# Editing a Minibinder Against a DUF655 Protein

The target is a DUF655 domain-containing protein from the TACK group of archaea, and the sequence shown may be one domain of it. Its binding site spans helices, strands and loops, mixing leucines and aromatic residues with many charged side chains.

Target sequence: MKTFKTGKIMEEYGYVLDILYEKRKIRIHGEDQIIAGPIGQIIGEENFILMEFQLRKDAVIEELERIYIGKGEKYKARRFVRYITYNDLSYKARENLVKAVELIVRLNEDRWVDFFNRAGPISPRTHALELLSLIGKKTVLKIIEEREKEPFRNFSDIKSRIKIDPVKVLVDRIVGEIKGEEKHYLFVRKPSHLYRERFT

The binder is an 83-residue minibinder that meets this site mainly through two helices.

Starting sequence: MTISEELRLLGRVLRDIEEEAARADASEMRRVARDARRARGALQELLDEASSGEDFTPEELERVRELHGAAQALYQETRRRAQ

Modelled complex:
């Protein structure tokens, strides 16, 4: 069995944003290759990495389905094709992006509650929490005060004590990072080769 | 995303975890149990929202309770098999 590239960034599961059935000419590592469909445009659930995978023709796969894409035996994905960016997404994949990110956030609540309980300054003048949409410096101070009284237990606890919707602010931030609209990356990790040429 | 759409997607996630549990060996079962626990957690948040007065239809509330029970049972089974 051929394994796909296993660089620094690992995703074990991802969500299918769209399925492309057309044969496509795709540039991979400087070479043009013709890749037969079906090809899934997939977002990884750990680092929100956008990828294309060839999918098994004999598998029933739906948009927004969570599928295994790690190194082990795969039952729906077949072969890694390439890392992609937001601009590479189809129109349908872009429509599904927000819903997929929302599922990822809701299905790993402990991670995000930990972020609210433990986030600190990222620089002398900027706190990680203030990078979230609709969270200004006053709200950051309230979050810090409240978590010092008692750590947040879950999303409902954050919502009641801070009066914000933690899922919405996280989803908005993550989507903004995926789109390349943010200067700091709190949650989205992209393959280094996708970012290198923008920072030389 | 509407409550109804979220419940449909979470139901599919649970089905996929059940299928994975049927195929997984003992070494993989810890991961499957973690996924089941996380699915239960998302459904628990929906139950908490309903309890706090959020507008759920009776059908949606019944579905949340049904899925939460399924997630709990799946987690208990997979956790036992992961030991």
């Amino acid at each position: 069995m051929k394994t796909f590239k296993t660089g620094k960034i690992m995703e074990e599961y991802g969500y299918v944003l769209d399925i492309l059935y057309e044969k496509r000419k795709i540039r991979i590592h400087g070479e043009d290759q013709i890749i037969a469909g079906p090809i899934g445009q997939i977002i990884g659930e750990e680092n929100f990495i956008l990828m294309e995978f060839q999918l098994r023709k004999d598998a029933v796969i739906e948009e927004l389905e969570r599928i295994y894409i790690g190194k082990g035996e795969k039952y729906k994905a077949r072969r890694f094709v390439r890392y992609i960016t937001y601009n590479d997404l189809s129109y349908k994949a872009r429509e599904n992006l927000v819903k997929a990110v929302e599922l990822i956030v809701r299905l790993n609540e402990d991670r995000w509650v930990d972020f609210f309980n433990r986030a600190g300054p990222i620089s002398p003048r900027t706190h990680a929490l203030e990078l979230l949409s609709l969270i200004g410096k006053k709200t950051v101070l309230k979050i810090i005060e409240e978590r010092e009284k008692e750590p947040f237990r879950n999303f409902s606890d954050i919502k009641s004590r801070i009066k914000i919707d933690p899922v919405k602010v996280l989803v908005d931030r993550i989507v903004g990072e995926i789109k390349g609209e943010e200067k700091h990356y709190l949650f989205v990790r992209k393959p280094s080769h996708l970012y290198r040429e923008r920072f030389t | 995303m509407t409550i109804s759409e979220e419940l449909r997607l979470l139901g599919r996630v649970l089905r996929d975890i059940e299928e994975e549990a049927a195929r997984a060996d003992a070494s993989e079962m810890r991961r499957v149990a973690r996924d089941a626990r996380r699915a239960r957690g998302a459904l628990q948040e929906l139950l908490d929202e309903a309890s706090s007065g959020e507008d759920f239809t009776p059908e949606e509330l019944e579905r949340v309770r049904e899925l939460h029970g399924a997630a709990q049972a799946l987690y208990q089974e997979t956790r036992r098999r992961a030991q």

Every structure and outcome here is predicted by computation, and none is measured. Each candidate is made from, and compared with, the best design so far, called the parent sequence.

## 1. Asp48 to Glu

Problem: Binder Asp48, in helix 2, only grazes target Ser156. What does lengthening it to Glu do?

Solution: The edit is predicted to be tolerated, with essentially no change, and is not kept. Glu48 hydrogen-bonds to Ser156, a bond that apparently adds little.

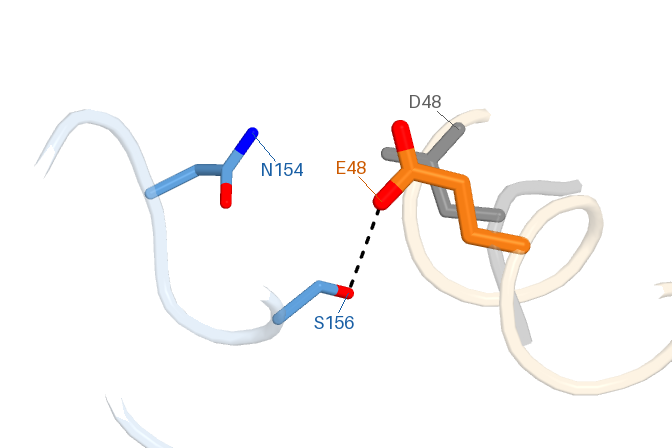
Asp48 to Glu beside target Asn154 and Ser156, with the old side chain gray, the new one orange and target residues blue. Throughout, dashed lines are the polar contacts of just the one model drawn; the discussion ignores those that don't recur across predictions.

## 2. Asp16 to Glu

Problem: Binder Asp16, in helix 1, lies near target Glu65, another acid. How does Glu fare in its place?

Solution: It is predicted to be severely damaging. The binder no longer has a reliable placement on the target, perhaps because the longer side chain brings the negative charges closer.

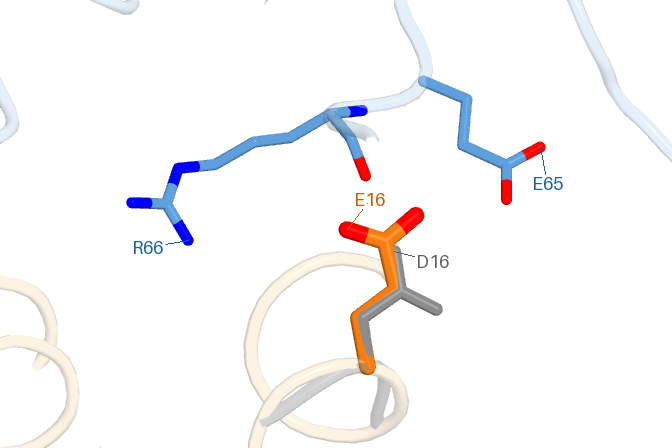
Asp16 to Glu, overlaid on the parent's pose, near target Glu65 and Arg66.

## 3. Asp35 to Asn

Problem: Binder Asp35, in helix 2, forms a salt bridge with target Arg66. What follows from an edit to Asn?

Solution: The change is predicted to be highly damaging, leaving the bound arrangement uncertain. Asn has a similar shape but is neutral, which suggests that the charge matters.

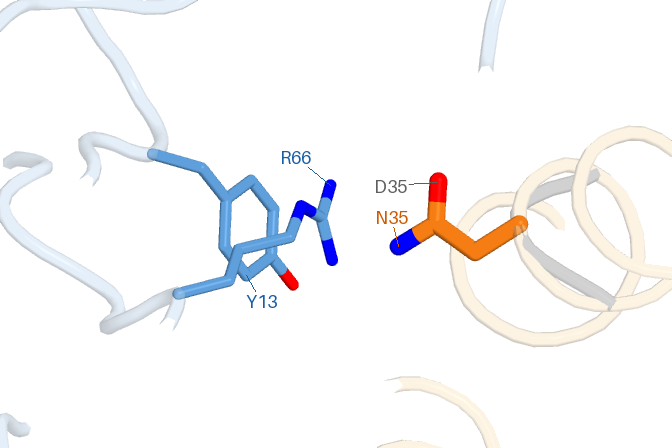
Asp35 to Asn, overlaid on the parent's pose, with target Tyr13 and Arg66.

## 4. Leu10 to Thr

Problem: In helix 1, binder Leu10 rests against target Leu107. What happens when it becomes Thr?

Solution: Thr is predicted to be very damaging. It only brushes target Leu103 and Leu107, and binder Arg31 loses its hold on target Tyr13. The shorter, more polar side chain probably covers the leucine patch poorly.

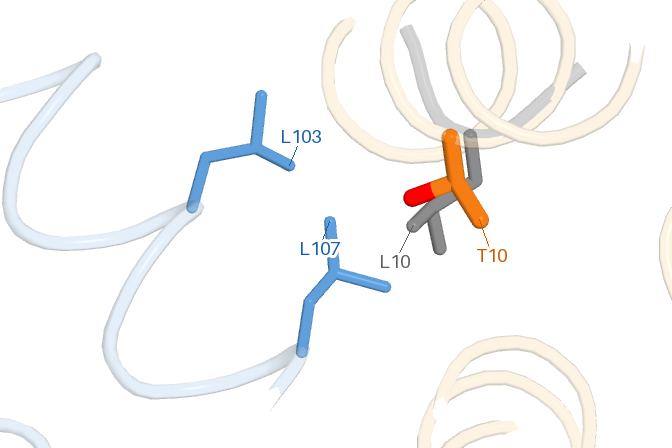
Leu10 to Thr, facing target Leu103 and Leu107.

## 5. Arg12 to Ala

Problem: Binder Arg12, in helix 1, lies against target Glu62 and Glu65, forms a salt bridge with Glu62 and hydrogen-bonds to the target backbone at Glu63. How does Ala compare?

Solution: This edit is predicted to be severely damaging, and no dependable complex emerges. A methyl group offers neither charge nor hydrogen bonds, so the binder likely loses an anchor on this acidic stretch.

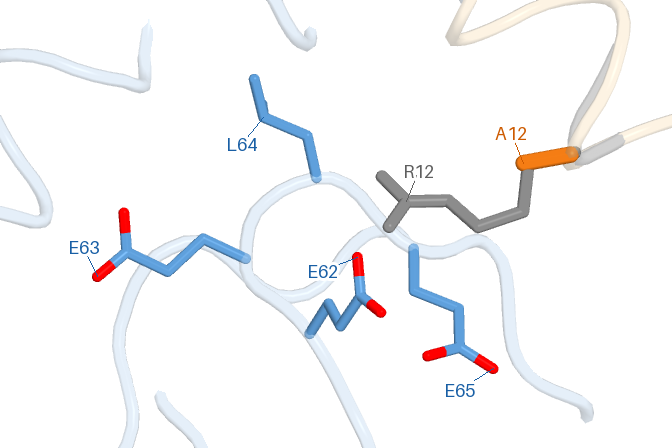
Arg12 to Ala, overlaid on the parent's pose, alongside target Glu62 through Glu65.

## 6. Asp35 to Trp

Problem: Binder Asp35, the salt-bridge partner of target Arg66, now becomes Trp. What is the effect?

Solution: The ring is predicted to be strongly damaging. Trp35 lies against Arg66, but the salt bridge is gone. Binder Leu10 also leaves target Leu107, and binder Glu20 loses its hydrogen bond to target Tyr13. New contacts elsewhere, including binder Glu54 with target Lys159, do not compensate. As with Asn, the missing charge is a likely cause.

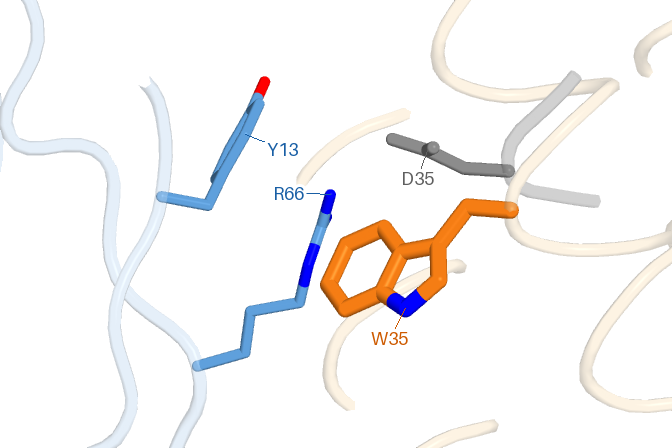
Asp35 to Trp, with target Tyr13 and Arg66.

## 7. Ala42 to Val

Problem: Binder Ala42, in helix 2, makes light contact with target Arg106 and Leu107. What does the larger Val do?

Solution: Val is predicted to be highly damaging. It presses against both residues, and binder Arg38 gains a salt bridge with target Asp110, but binder Leu10 loses its packing with target Leu107. The branched side chain may crowd the interface or suit the helix less well.

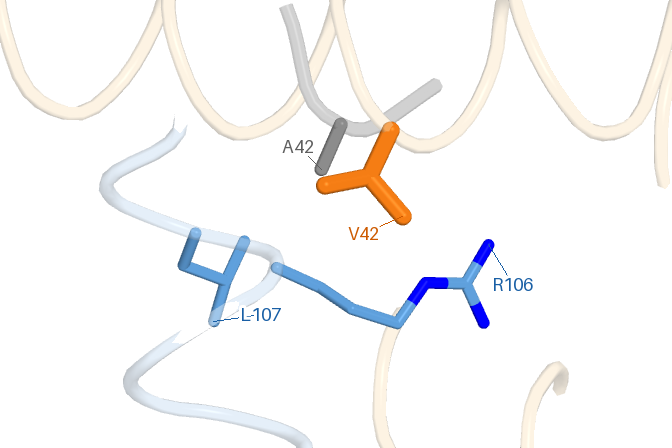
Ala42 to Val, next to target Arg106 and Leu107.

## 8. Arg38 to His

Problem: Binder Arg38, in helix 2, lies across target Leu107 and Asn108 and hydrogen-bonds to the latter. How does His fare?

Solution: The swap is predicted to be very damaging. His38 still touches both residues and hydrogen-bonds to the target's Asp110 and Leu107 backbone, so its contacts do not explain the drop. Arginine's positive charge may matter near that aspartate.

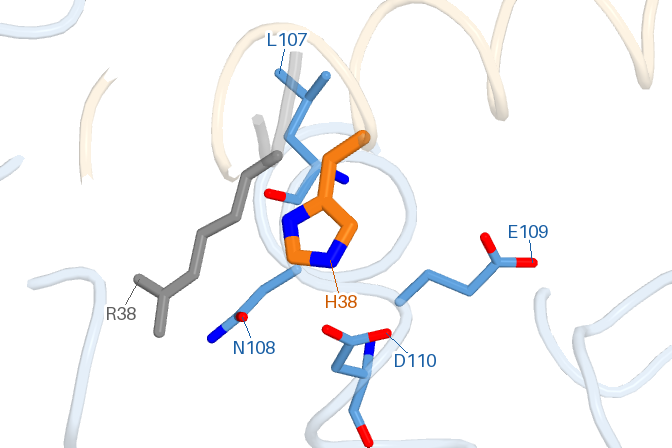
Arg38 to His, beside target Leu107 through Asp110.

## 9. Arg38 to Tyr

Problem: What if binder Arg38, with its contacts to target Leu107 and Asn108, becomes Tyr?

Solution: Tyr is predicted to be severely damaging, and the binder's position becomes uncertain. A rigid, neutral ring may be a poor substitute for a flexible, charged chain.

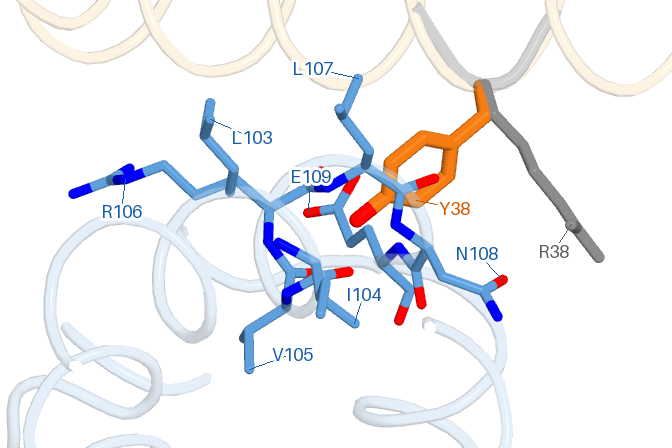
Arg38 to Tyr, overlaid on the parent's pose, along target Leu103 through Glu109.

## 10. Leu9 to Glu

Problem: Binder Leu9, in helix 1, nestles against target Leu64 and Leu103. What comes of placing Glu there?

Solution: This edit is predicted to be strongly damaging, with no trustworthy bound structure. Burying a carboxylate between leucines probably strips away its water without supplying a polar partner.

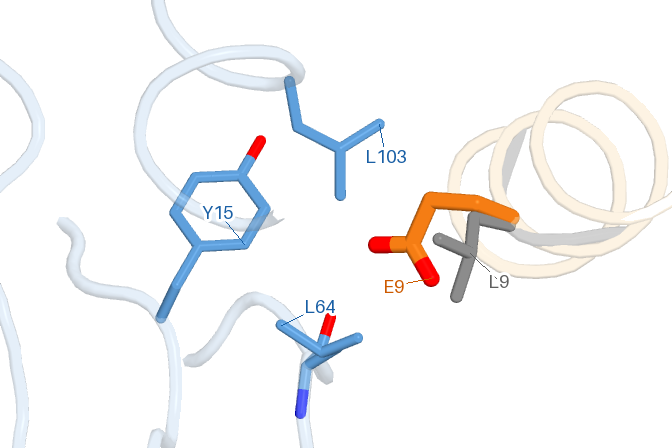
Leu9 to Glu, overlaid on the parent's pose, with target Tyr15, Leu64 and Leu103.

## 11. Met1 to Ser

Problem: Met1, in the binder's opening loop, leans on target Glu102 and Leu103. What does an edit to Ser do?

Solution: Ser is predicted to be highly damaging. The candidate cannot be placed with confidence, hinting that methionine's long nonpolar chain helps secure this end of the interface.

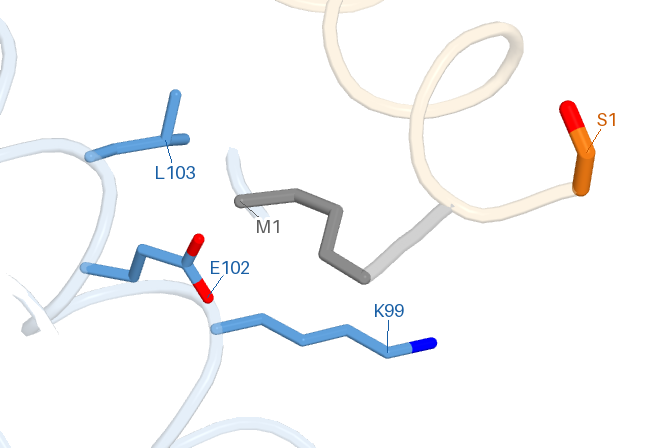
Met1 to Ser, overlaid on the parent's pose, near target Lys99, Glu102 and Leu103.

## 12. Glu20 to Arg

Problem: Binder Glu20, in helix 1, touches and hydrogen-bonds to target Tyr13. What follows from reversing its charge with Arg?

Solution: The reversal is predicted to be damaging in this parent sequence. Arg20 keeps both interactions but sits near the positive target Arg66, while binder Arg31 loses its bond and packing with Tyr13. The contacts do not establish whether either change causes the decline.

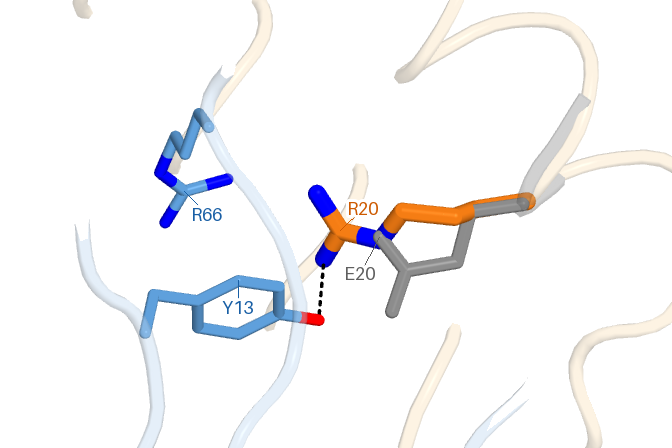
Glu20 to Arg, beside target Tyr13 and Arg66.

## 13. Arg38 to Gln

Problem: Binder Arg38 contacts target Leu107 and hydrogen-bonds to target Asn108. How does Gln, another hydrogen-bond donor, compare?

Solution: Gln is predicted to be severely damaging, and the binding geometry becomes unreliable. The ability to donate a hydrogen bond seems insufficient without arginine's reach or charge.

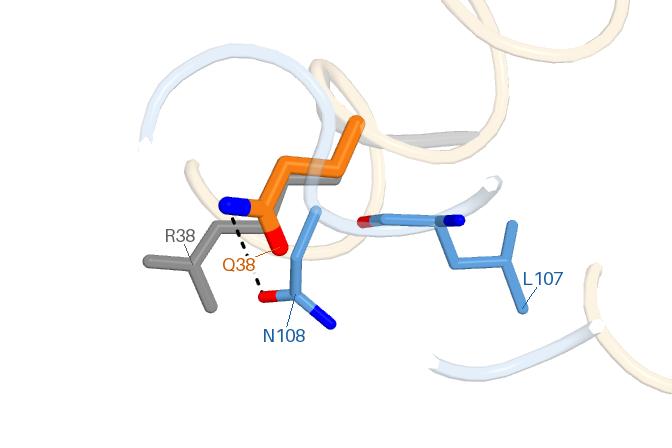
Arg38 to Gln, with target Leu107 and Asn108.

## 14. Glu45 to Phe

Problem: Binder Glu45, in helix 2, rests on target Phe155, hydrogen-bonds to target Ser156 and lies near the like charge of target Glu109. What does Phe do here?

Solution: Phe is predicted to be advantageous, and this candidate replaces the starting design as the parent sequence. Phe45 packs against target Arg106, Phe155 and Ser156, while binder Glu49 gains a salt bridge with target Lys159. Aromatic packing and relief of repulsion probably outweigh the lost hydrogen bond.

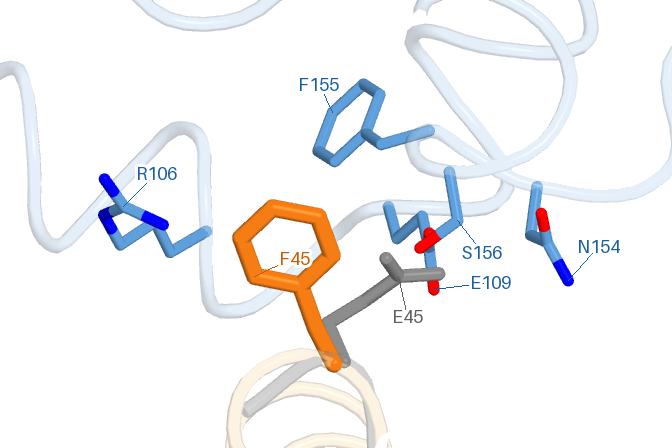
Glu45 to Phe, among target Arg106, Glu109, Phe155 and Ser156.

## 15. Arg38 to Phe

Problem: With Phe45 in the binder, its Arg38 still meets target Leu107 and Asn108. How does Phe fare at this position?

Solution: Here it is predicted to be very damaging. Phe38 touches target Leu107, Asn108 and Asp110 without a hydrogen bond, and binder Leu10 loses contact with Leu107. Packing alone apparently cannot replace arginine.

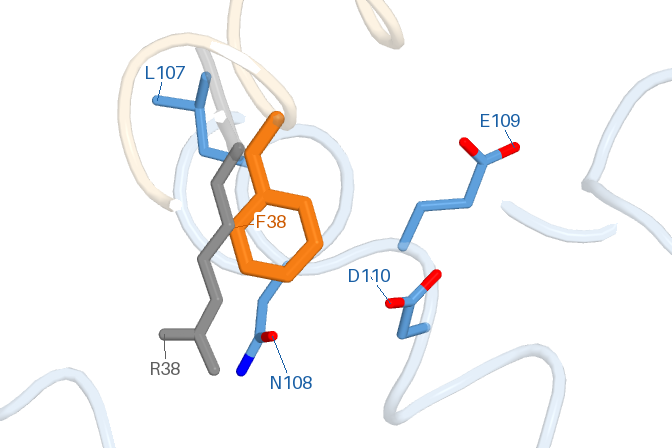
Arg38 to Phe, facing target Leu107 through Asp110.

## 16. Arg38 to Tyr

Problem: Binder Arg38, hydrogen-bonded to target Asn108, becomes Tyr in the new parent sequence. What is the result?

Solution: The edit is again predicted to be severely damaging. Tyr38 keeps that hydrogen bond and lies against target Leu107, Asn108 and Asp110, so the contacts offer no clear explanation. Every replacement at this position gives up arginine's full positive charge, a plausible common cause.

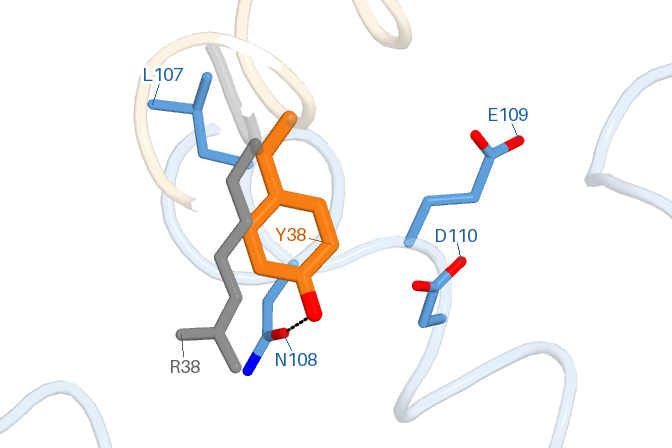
Arg38 to Tyr, near target Leu107 through Asp110.

## 17. Arg34 to Phe

Problem: Binder Arg34, in helix 2, sits close to the like charge of target Arg66. What happens with neutral Phe?

Solution: The change is predicted to be damaging. Phe34 finds no stable partner on the target, and although binder Phe45 reaches target Val167, binder Arg38 now lies near Arg66. The repulsion may simply have moved, with a nonpolar ring left exposed.

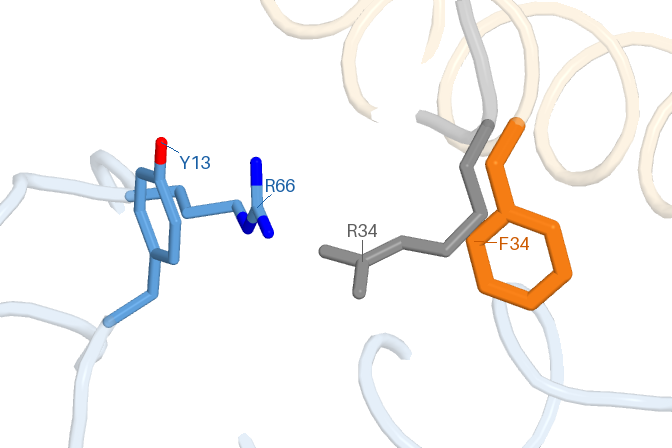
Arg34 to Phe, with target Tyr13 and Arg66.

## 18. Glu20 to Arg

Problem: In the parent sequence carrying Phe45, binder Glu20 hydrogen-bonds to target Tyr13. What does Arg do in this setting?

Solution: This time the edit is predicted to be advantageous, and it is kept. Arg20 touches and hydrogen-bonds to Tyr13, still near target Arg66, while binder Arg31 loses its bond to Tyr13. Farther away, binder Phe45 gains contact with target Val167, and binder Glu49 forms a salt bridge with target Arg106. The local contacts resemble those of candidate 12 and do not explain the reversal, so the benefit may come from how helix 2 settles when Phe45 is present.

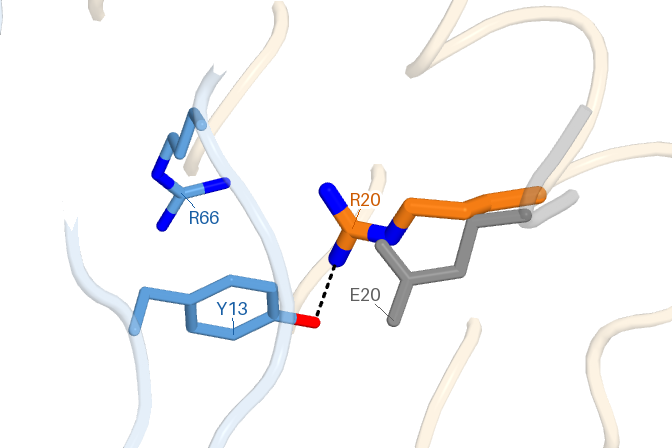
Glu20 to Arg, next to target Tyr13 and Arg66.

## What this target wants from a binder

The best design is candidate 18, which carries Glu45 to Phe and Glu20 to Arg. Together they are predicted to be advantageous over the start, and the interface is modelled with confidence.

Final sequence: MTISEELRLLGRVLRDIEERAARADASEMRRVARDARRARGALQFLLDEASSGEDFTPEELERVRELHGAAQALYQETRRRAQ

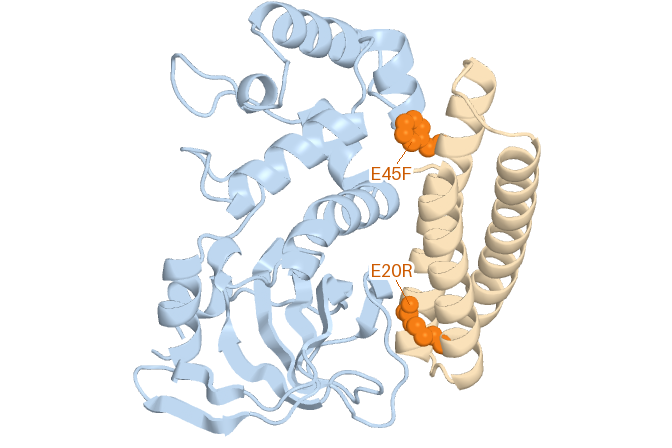
The final complex, with the target pale blue, the binder pale orange and the edited Arg20 and Phe45 side chains as orange spheres.

The predictions favor sizeable nonpolar side chains at binder Met1, Leu9 and Leu10, covering target Leu64, Leu103 and Leu107. Around that patch they favor specific charged residues: binder Arg12 for target Glu62 and the adjoining backbone, binder Asp35 for target Arg66, and binder Arg38 for target Asn108. At binder position 45 they prefer Phe against target Phe155, and Arg at position 20 is favored only alongside it. Position 48 accepts either Asp or Glu.

The predictions disfavor small polar or charged side chains over the leucines, and any tested replacement of binder Arg12, Asp35 or Arg38. They also disfavor enlarging binder Asp16 to Glu or Ala42 to Val, and placing an unpartnered Phe at position 34. Added contacts alone are a poor guide, since several candidates gain them and are still predicted to fare far worse.